# Substitutions in a minibinder against the tRNA-modification protein TsaE

The target was the tRNA threonylcarbamoyladenosine biosynthesis protein TsaE from Cyanophyceae, possibly a single domain of it. TsaE takes part in making a modified adenosine found in certain tRNAs.

Target sequence: MTSSLWLPNLQATQALGVTLGETLSPGTVILLTGDLGSGKTTLIQSLGQGLGITDVIVSPTFTLIQEYPEGRVPLYHFDLYRLTPPEVAELHPELYWQGTEIPLGIVAIEWPEQLSQWPSDYLQLRLSHRDNGRQLDWHHQGKGNIPPPLLSL

The binder was a minibinder of 67 residues.

Starting design: RRRRVVMYPPGLPEDPNGRPLIVVARPRPDAPDADPDDFRPADYDFAGPPLPSLSDVAEARRRLRRQ

The two are predicted to dock like this:
């Protein structure tokens, strides 16, 4: 099911991110889409804040995966912009949500269209410009009981 | 507490065929916060030599995680 939320300003985007960080269960996969400047990095920074991460959360153009072991549960941040789907498959991103070798945490994936295989359970967030703020379109897929605040609102 | 980074670093040595190499690293604790557009090798502790393929990254991440 697709639903929408209005984010009138930066503070609204930040408040959403913090709430998600405080409430999302380990094993959650967030697929984050939106144009350049749509607020994706702000949302991830606020997600980290809600997790209690004090390390610097940045998205340099040269990074592919950043693992933040600090906080309530780990944060695994992927930026797949520079990779093709076959290259992404070689990274074995599924290890981050299978719960076997890598401790479960929150996976946040920018440019998820480069994934060759999407997880069976995911929260897709699409940020876009609208008027003086942002629109968030979200979709939850899978059997998991992942009650992000947006899905229960 | 240090984040682990898998990256495609600009300006590092390429293999003899010009293919880009992948590194696994942690930011050094005394390095300043990185400029998101400026890679400086001196700011990182590397897990080992640059990797020729992305498929080698999982093992390199396991080694870095144990540290």
């Amino acid at each position: 099911m697709t639903s929408s939320l209005w984010l009138p300003n930066l503070q609204a985007t930040q408040a959403l991110g913090v709430t998600l960080g405080e409430t999302l269960s380990p094993g959650t996969v967030i697929l984050l889409t939106g144009d350049l400047g749509s607020g994706k990095t702000t949302l991830i920074q606020s997600l980290g804040q809600g997790l209690g991460i004090t390390d610097v959360i940045v998205s340099p153009t040269f990074t592919l995966i950043q693992e933040y072991p600090e906080g309530r549960v780990p944060l695994y941040h992927f930026d797949l912009y520079r990779l093709t789907p076959p290259e992404v498959a070689e990274l074995h991103p599924e290890l981050y949500w299978q719960g076997t070798e890598i401790p479960l945490g929150i996976v946040a994936i920018e440019w998820p269209e480069q994934l060759s295989q999407w997880p069976s359970d995911y929260l897709q967030l699409r940020l876009s410009h609208r008027d003086n703020g942002r629109q968030l379109d979200w979709h939850h897929q899978g059997k998991g009981n992942i009650p992000p605040p947006l899905l229960s609102l | 507490r240090r984040r682990r980074v898998v990256m495609y670093p600009p300006g590092l040595p390429e293999d003899p065929n010009g293919r880009p190499l992948i590194v696994v690293a942690r930011p050094r604790p005394d390095a300043p916060d990185a400029d998101p557009d400026d890679f400086r090798p001196a700011d990182y502790d590397f897990a080992g030599p640059p990797l020729p393929s992305l498929s080698d990254v999982a093992e390199a991440r396991r080694r870095l995680r144990r540290q």

Structures and verdicts alike were computed: each label below reflects a predicted interface, not a measured affinity, and whether any of these designs binds is unknown.

In the starting model, a short binder strand, Arg4 to Met7, lay along the target strand that runs from Leu64 to Tyr68. Backbone hydrogen bonds joined binder Arg4 to target Glu67, and binder Val6 to target Leu64 and Ile65. Next to the strand, binder Arg3 met target Asp55 through a salt bridge. Binder loop residues, among them Pro10, Pro36 and Phe39, covered target Thr61 and Phe62. A binder helix supplied Leu54, set against target Glu87, Glu90 and Leu91, along with Arg61 near target Tyr96 and Arg62 paired with target Glu101. This design was the first parent.

## 1. Met7His

The first substitution replaced Met7, at the end of the binder strand, with histidine. The methionine side chain had rested against target Phe62 and Thr63.

Met7His is predicted to be damaging, so the parent was kept. The variant's complex was not modelled with confidence, which leaves its new contacts unknown. A likely reason is that histidine is more polar than methionine and less suited to a place beside Phe62.

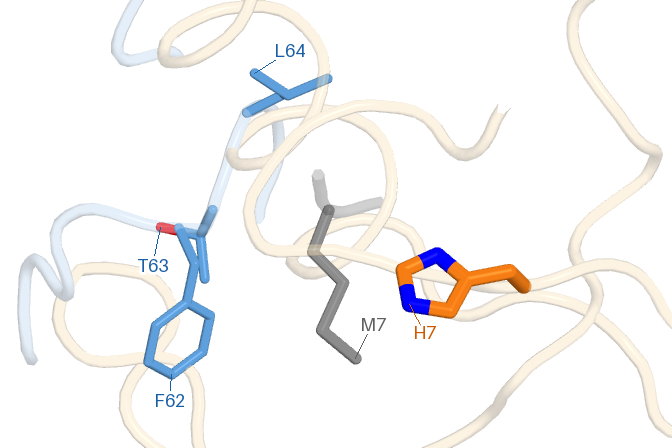
Met7His, laid onto the earlier design's pose, with target Phe62, Thr63 and Leu64; the old side chain is gray, the new one orange and the target's residues blue. Throughout, dashed lines are the polar contacts of just the one model drawn; only those that persist from model to model count as bonds in the text.

## 2. Tyr8Glu/Phe39Trp/Leu54Arg

This round changed three places at once. In the parent, loop residue Tyr8 shared backbone hydrogen bonds with target Phe62 and lay against target Leu64 and Arg82. Phe39, also in a loop, covered Phe62. Leu54, on the helix, sat against target Glu87, Glu90 and Leu91.

Together the substitutions are predicted to be damaging, and none was carried forward. No reliable arrangement of the variant emerged from the modelling. Charge changed at two positions and size at the third, so the harm cannot be assigned to any one of them.

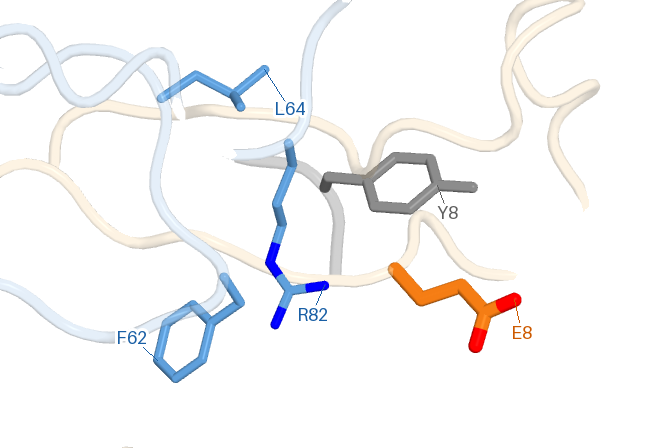
Tyr8Glu, laid onto the earlier design's pose, with target Phe62, Leu64 and Arg82.

## 3. Phe39Ala

Here Phe39 alone was changed, to alanine. Its ring had packed against target Phe62.

On its own, Phe39Ala is predicted to be damaging, and the parent stood. The model of the variant was too uncertain to give contacts. The probable cause is the loss of a large aromatic side chain that had covered another aromatic residue, since alanine is far too small to replace it.

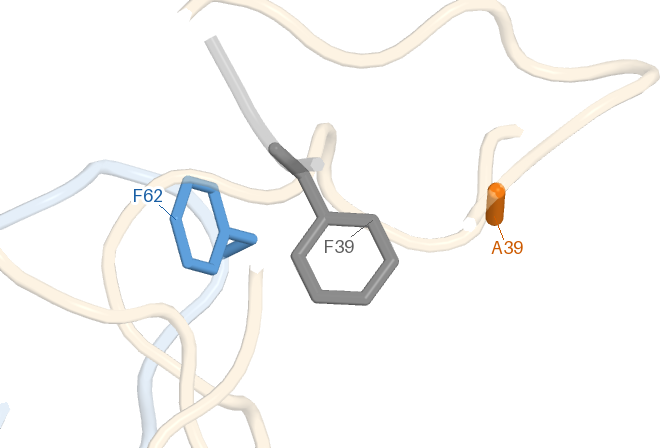
Phe39Ala, laid onto the earlier design's pose, with target Phe62.

## 4. Arg3Met

Arg3, in the loop just before the binder strand, was replaced with methionine. The arginine had been among the best-connected residues of the parent: it formed a salt bridge with target Asp55, hydrogen bonds to target Gln66 and to the backbone of target Val56, and packing against target Tyr68. Its own backbone also bonded to Asp55.

The prediction for Arg3Met is again damaging, and arginine stayed. The variant gave no trustworthy interface to inspect. Methionine has no charge to offer Asp55, which probably accounts for at least part of the loss.

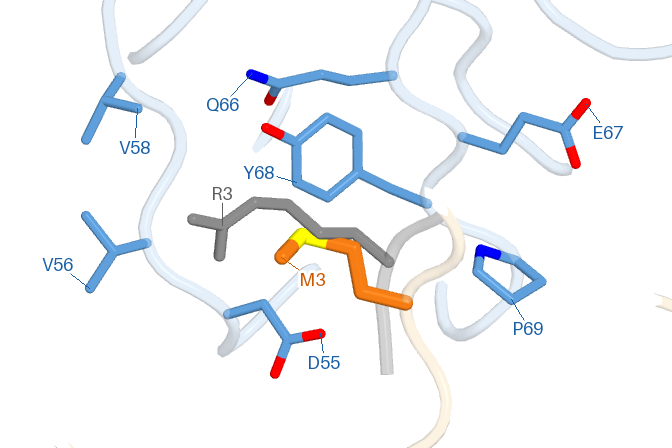
Arg3Met, with target Asp55, Val56, Val58, Gln66, Glu67, Tyr68 and Pro69.

## 5. Val6Ile

Val6, in the middle of the binder strand, was exchanged for isoleucine. The valine had shared backbone hydrogen bonds with target Leu64 and Ile65, and its side chain had packed against Ile65.

Val6Ile is predicted to be advantageous, and it became part of the parent. The listed contacts were the same before and after, so they do not themselves explain the gain. Isoleucine is slightly larger and just as nonpolar, and may simply fill the space beside Ile65 better.

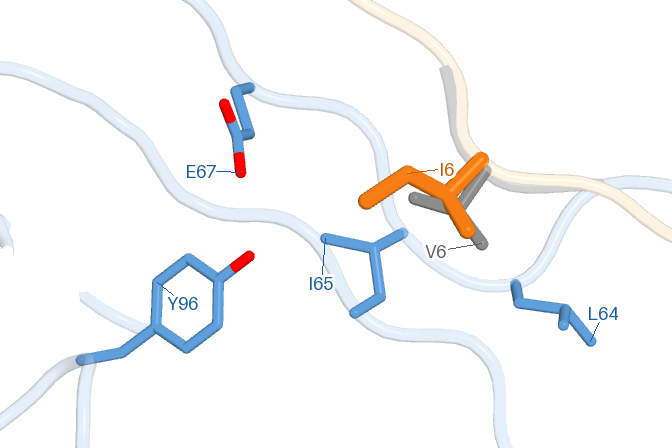
Val6Ile, with target Leu64, Ile65, Glu67 and Tyr96.

## 6. Arg1Asn/Tyr8Thr/Leu54Arg

With Ile6 in place, three further positions were altered. Arg1, at the start of the chain, had made only glancing contact with target Asp55, Pro69 and Glu70. Tyr8 held its backbone bonds to target Phe62 and packed against target Leu64, Arg82 and Leu83. Leu54 still sat against target Glu87, Glu90 and Leu91.

The set is predicted to be damaging, and the parent was unchanged. Once more the variant's placement was not resolved with confidence. Tyr8Thr removed a large ring and Leu54Arg brought a charge to a nonpolar position; either could have contributed, but the round does not separate them.

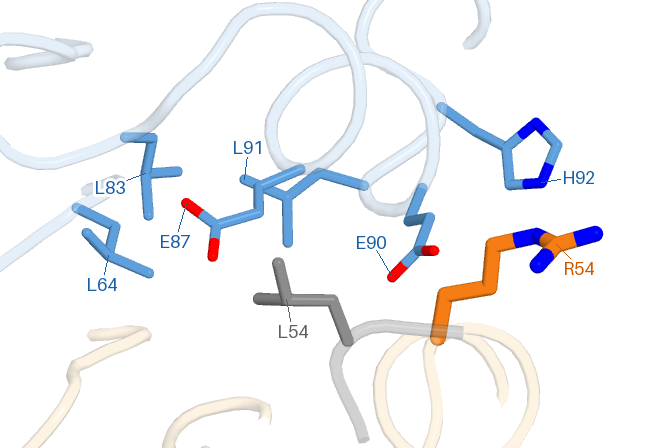
Leu54Arg, with target Leu64, Leu83, Glu87, Glu90, Leu91 and His92.

## 7. Arg1Gln/Met7Lys/Leu54Ala

This round replaced Arg1, with its slight contacts to target Asp55, Pro69 and Glu70; Met7, packed against target Phe62 and Thr63; and Leu54, packed against target Glu87, Glu90 and Leu91.

The combination is predicted to be strongly damaging, and none of it was retained. The model offered no dependable contacts for the new residues. Lysine put a charge where a nonpolar side chain had been, and alanine left much less bulk on the helix, so both are suspects, though neither was tested alone here.

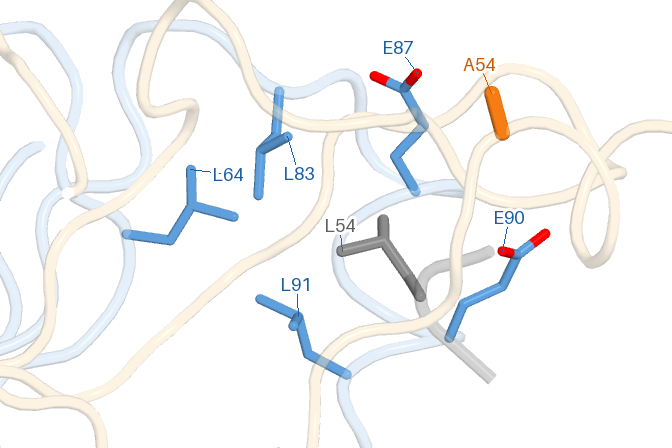
Leu54Ala, laid onto the earlier design's pose, with target Leu64, Leu83, Glu87, Glu90 and Leu91.

## 8. Arg61Leu

Arg61, on the binder helix, was changed to leucine. In the parent it formed a salt bridge with target Glu67, a hydrogen bond to target Tyr96 and packing against target Ile102.

Arg61Leu is predicted to be strongly advantageous, and Leu61 joined the parent. The new side chain only grazed Tyr96. Elsewhere, binder Arg2 came to pack against target Asp55, and binder Ser55 gained hydrogen bonds to target Glu90. Since the substitution gave up a salt bridge and a hydrogen bond at the position itself, the contacts do not readily explain so large a gain.

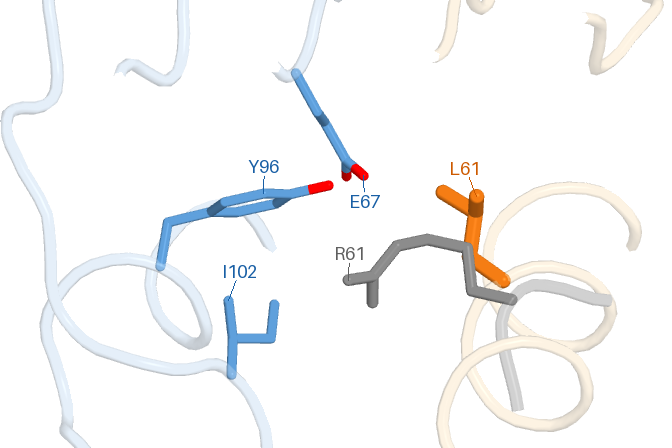
Arg61Leu, with target Glu67, Tyr96 and Ile102.

## 9. Pro16Ala

Pro16, in a binder loop, was replaced with alanine. It had no lasting contact with the target.

Pro16Ala is predicted to be tolerated, with little change either way, and the parent kept its proline. Alanine made no lasting contact either, which fits a position that lies away from the interface.

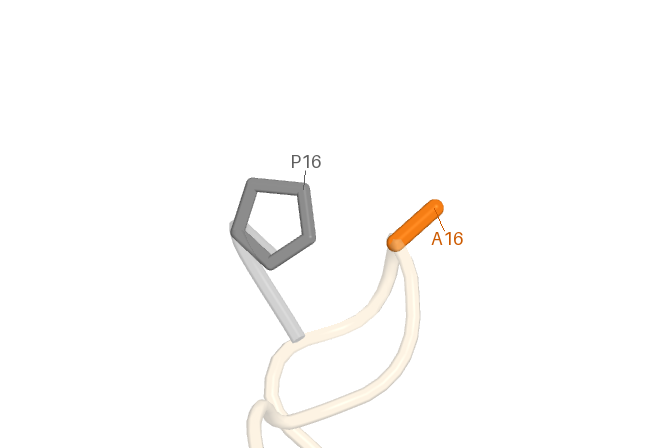
Pro16Ala, with the old binder laid onto the new pose; no target residue is close enough to be drawn.

## 10. Tyr8Gln/Asp33Met/Ala34Pro

Three loop residues changed together. Tyr8 shared backbone hydrogen bonds with target Phe62 and packed against target Leu64, Arg82 and Leu83. Asp33 just reached target Val56, and Ala34 had no steady partner.

The trio is predicted to be advantageous, and all three substitutions entered the parent. Gln8 kept the backbone bonds and the packing on Leu64, and added a hydrogen bond to Arg82. Met33 packed against Val56 and Pro34 against target Val58. Binder Pro36 also bonded to the backbone of target Thr61, while Arg2 lost its salt bridge with target Asp55. Nonpolar side chains beside the two valines probably helped, but the shares of the three cannot be separated.

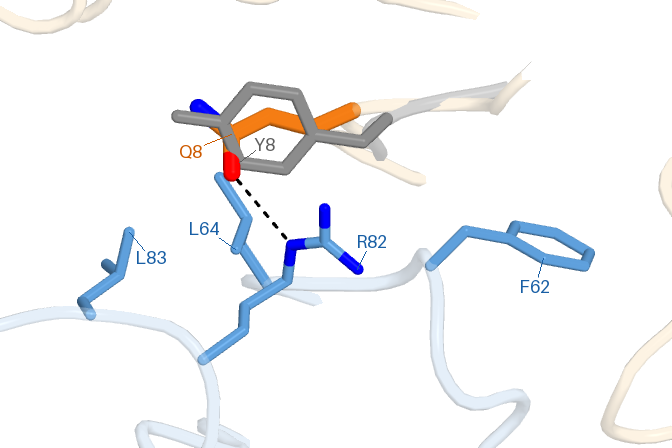
Tyr8Gln, with target Phe62, Leu64, Arg82 and Leu83.

## 11. Ile6Gln/Phe39Ala/Arg62Gly

Ile6 had its backbone bonds to target Leu64 and Ile65 and its packing on Ile65. Phe39 covered target Phe62. Arg62, on the helix, packed against target Glu101 and formed a salt bridge with it. All three were replaced in this round.

Jointly they are predicted to be strongly damaging, and the parent was kept. The variant's interface could not be modelled reliably. Phe39Ala had already been damaging alone; the combination also removed a nonpolar strand residue and a charge facing Glu101, whose separate effects remain unknown.

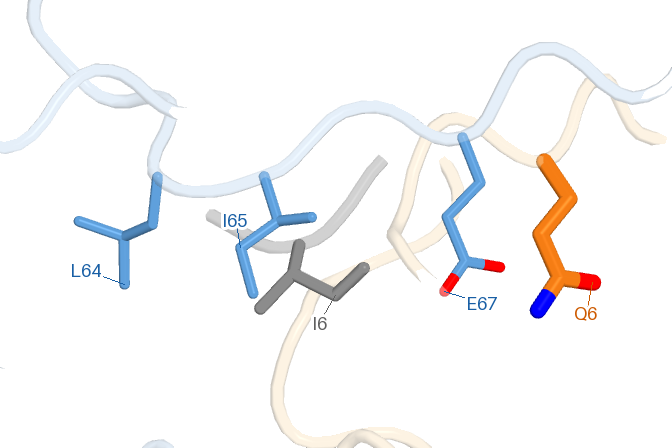
Ile6Gln, laid onto the earlier design's pose, with target Leu64, Ile65 and Glu67.

## 12. Arg4Lys

Arg4, the first residue of the binder strand, was changed to lysine. Against target Glu67 it had provided backbone hydrogen bonds, side-chain packing and a salt bridge.

Arg4Lys is predicted to be damaging, and arginine remained. Lysine preserved the backbone bonds and the salt bridge but not the packing, and the backbone bond from binder Arg3 to target Asp55 disappeared. Positive charge alone was apparently not enough; the larger arginine head group probably covers Glu67 better.

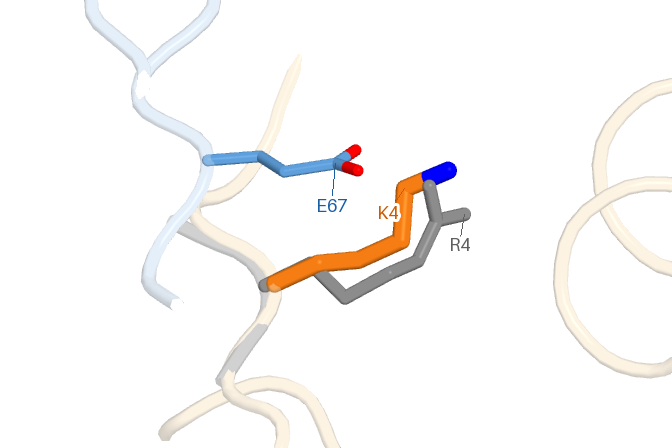
Arg4Lys, with target Glu67.

## 13. Arg1Leu/Met7Leu/Asp38Met

In the parent, Arg1 packed against target Pro69, Met7 against target Phe62 and Thr63, and loop residue Asp38 lightly touched Phe62. Leucine, leucine and methionine took their places.

The group is predicted to be tolerated, about level with the parent, and was not carried forward. Each new residue kept the contacts of the old one. Nearby, Ile6 gained packing on target Leu64, while Val5 lost packing on Thr63 and Ser53 lost its hydrogen bond to target Glu90. At position 7, one nonpolar side chain had replaced another, which may be why little changed there.

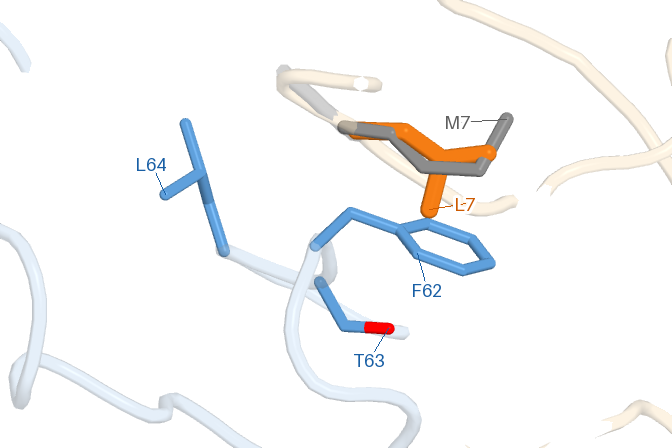
Met7Leu, with target Phe62, Thr63 and Leu64.

## 14. Gln8His

Gln8 was replaced with histidine. The glutamine had backbone hydrogen bonds with target Phe62, packing on target Leu64 and a hydrogen bond to target Arg82.

Gln8His is predicted to be strongly damaging, and the parent kept glutamine. Histidine retained the backbone bonds and the packing but lost the bond to Arg82. Binder Arg62 also stopped packing on target Glu101, although Ser55 and Ala58 gained contacts with target Glu90 and Leu91. The lost polar contact with Arg82 is the likeliest local cause, though it seems small for so large a drop.

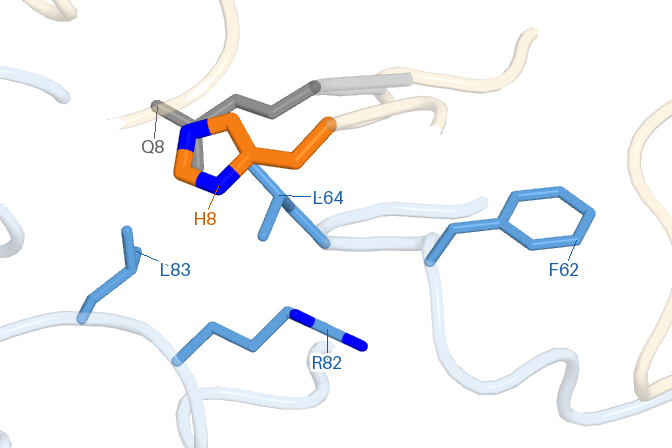
Gln8His, with target Phe62, Leu64, Arg82 and Leu83.

## 15. Arg4Lys/Pro34Phe/Asp35Glu

Arg4Lys returned here with two loop substitutions. Arg4 held target Glu67 as before, Pro34 packed against target Val58, and Asp35 skimmed target Pro60 and Phe62.

The three together are predicted to be strongly damaging, and the parent was unchanged. Lys4 kept only its backbone bonds, Phe34 and Glu35 found no steady partners, and binder Pro36 lost its backbone bonds to target Thr61. Arg4Lys was already damaging alone, so it probably contributed; how the rest divides between the loop substitutions is unclear.

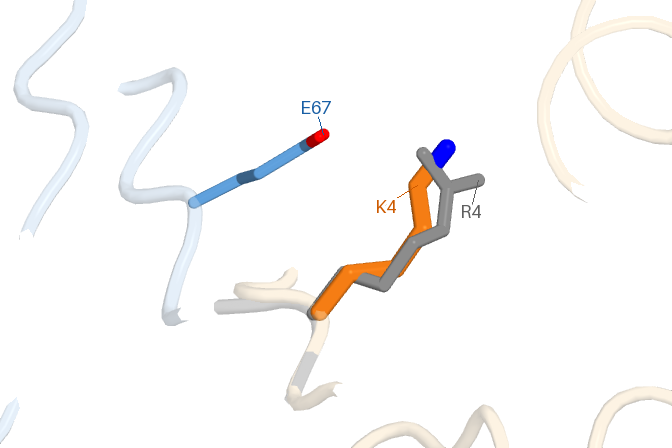
Arg4Lys, with target Glu67.

## 16. Leu61Phe

Leu61, on the binder helix, was changed to phenylalanine. The leucine had made only light contact with target Glu67 and Tyr96.

Leu61Phe is predicted to be strongly damaging, and leucine stayed. The new ring packed against Glu67, yet the hydrogen bond from binder Ser53 to target Glu90 was lost. A bulky, nonpolar ring is a poor partner for a charged glutamate, which may be part of the reason.

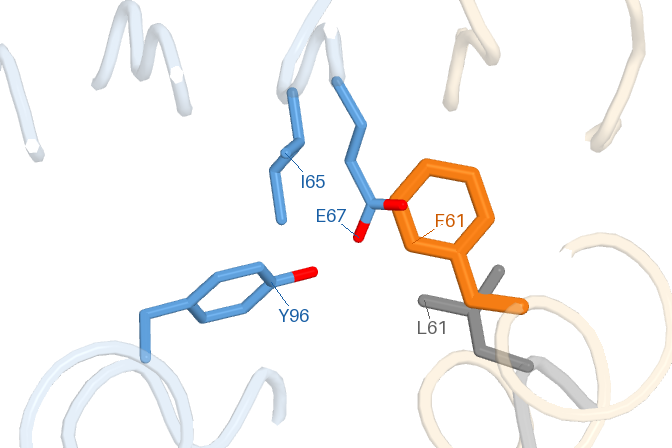
Leu61Phe, with target Ile65, Glu67 and Tyr96.

## The final design

The best design was the parent left standing after Leu61Phe. It differed from the start by Val6Ile, Tyr8Gln, Asp33Met, Ala34Pro and Arg61Leu, and its predicted interface was far better than the starting one.

Final design: RRRRVIMQPPGLPEDPNGRPLIVVARPRPDAPMPDPDDFRPADYDFAGPPLPSLSDVAEALRRLRRQ

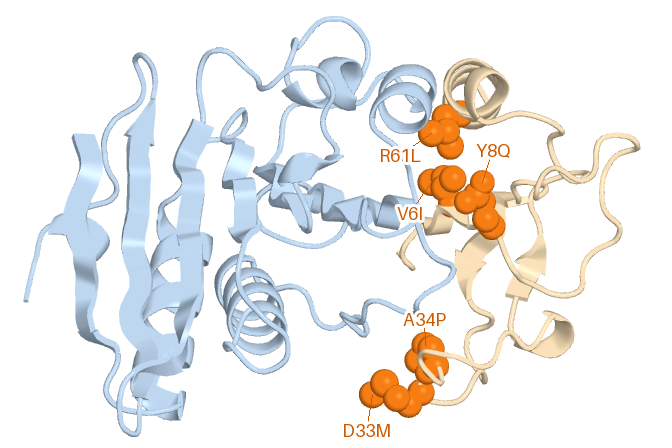
The whole final complex, with the target pale blue, the binder pale orange, and the side chains that differ from the start shown as orange spheres.

## What this target wants from a binder

The predictions favor a binder strand paired with the target's Leu64 to Glu67 segment and flanked by positive charge. Arginine is favored at position 3, facing target Asp55, and at position 4, against target Glu67, where even lysine fell short. Position 6 wants a nonpolar side chain, with isoleucine preferred to valine. Position 7 also appears to want one: histidine was damaging alone, whereas leucine was tolerated within a group.

Around target Phe62, an aromatic residue at position 39 is favored over alanine; tryptophan was tried only in a damaging group. At position 8, glutamine, which can bond to target Arg82, is strongly favored over histidine, though its advantage over tyrosine was seen only alongside other substitutions. Methionine at 33 and proline at 34, near target Val56 and Val58, arrived in that same group, so their individual worth is unproven.

On the helix, leucine is strongly favored at position 61 over both arginine and phenylalanine, a reminder that adding contacts does not always improve a prediction. Leucine at 54, against target Glu87, Glu90 and Leu91, and arginine at 62, facing target Glu101, look worth keeping, but their replacements failed only in groups. Position 16 appears free to vary.

The predictions therefore advise against polar or charged replacements at the nonpolar strand positions, against shrinking Phe39, and against giving up the arginines that face target Asp55 and Glu67.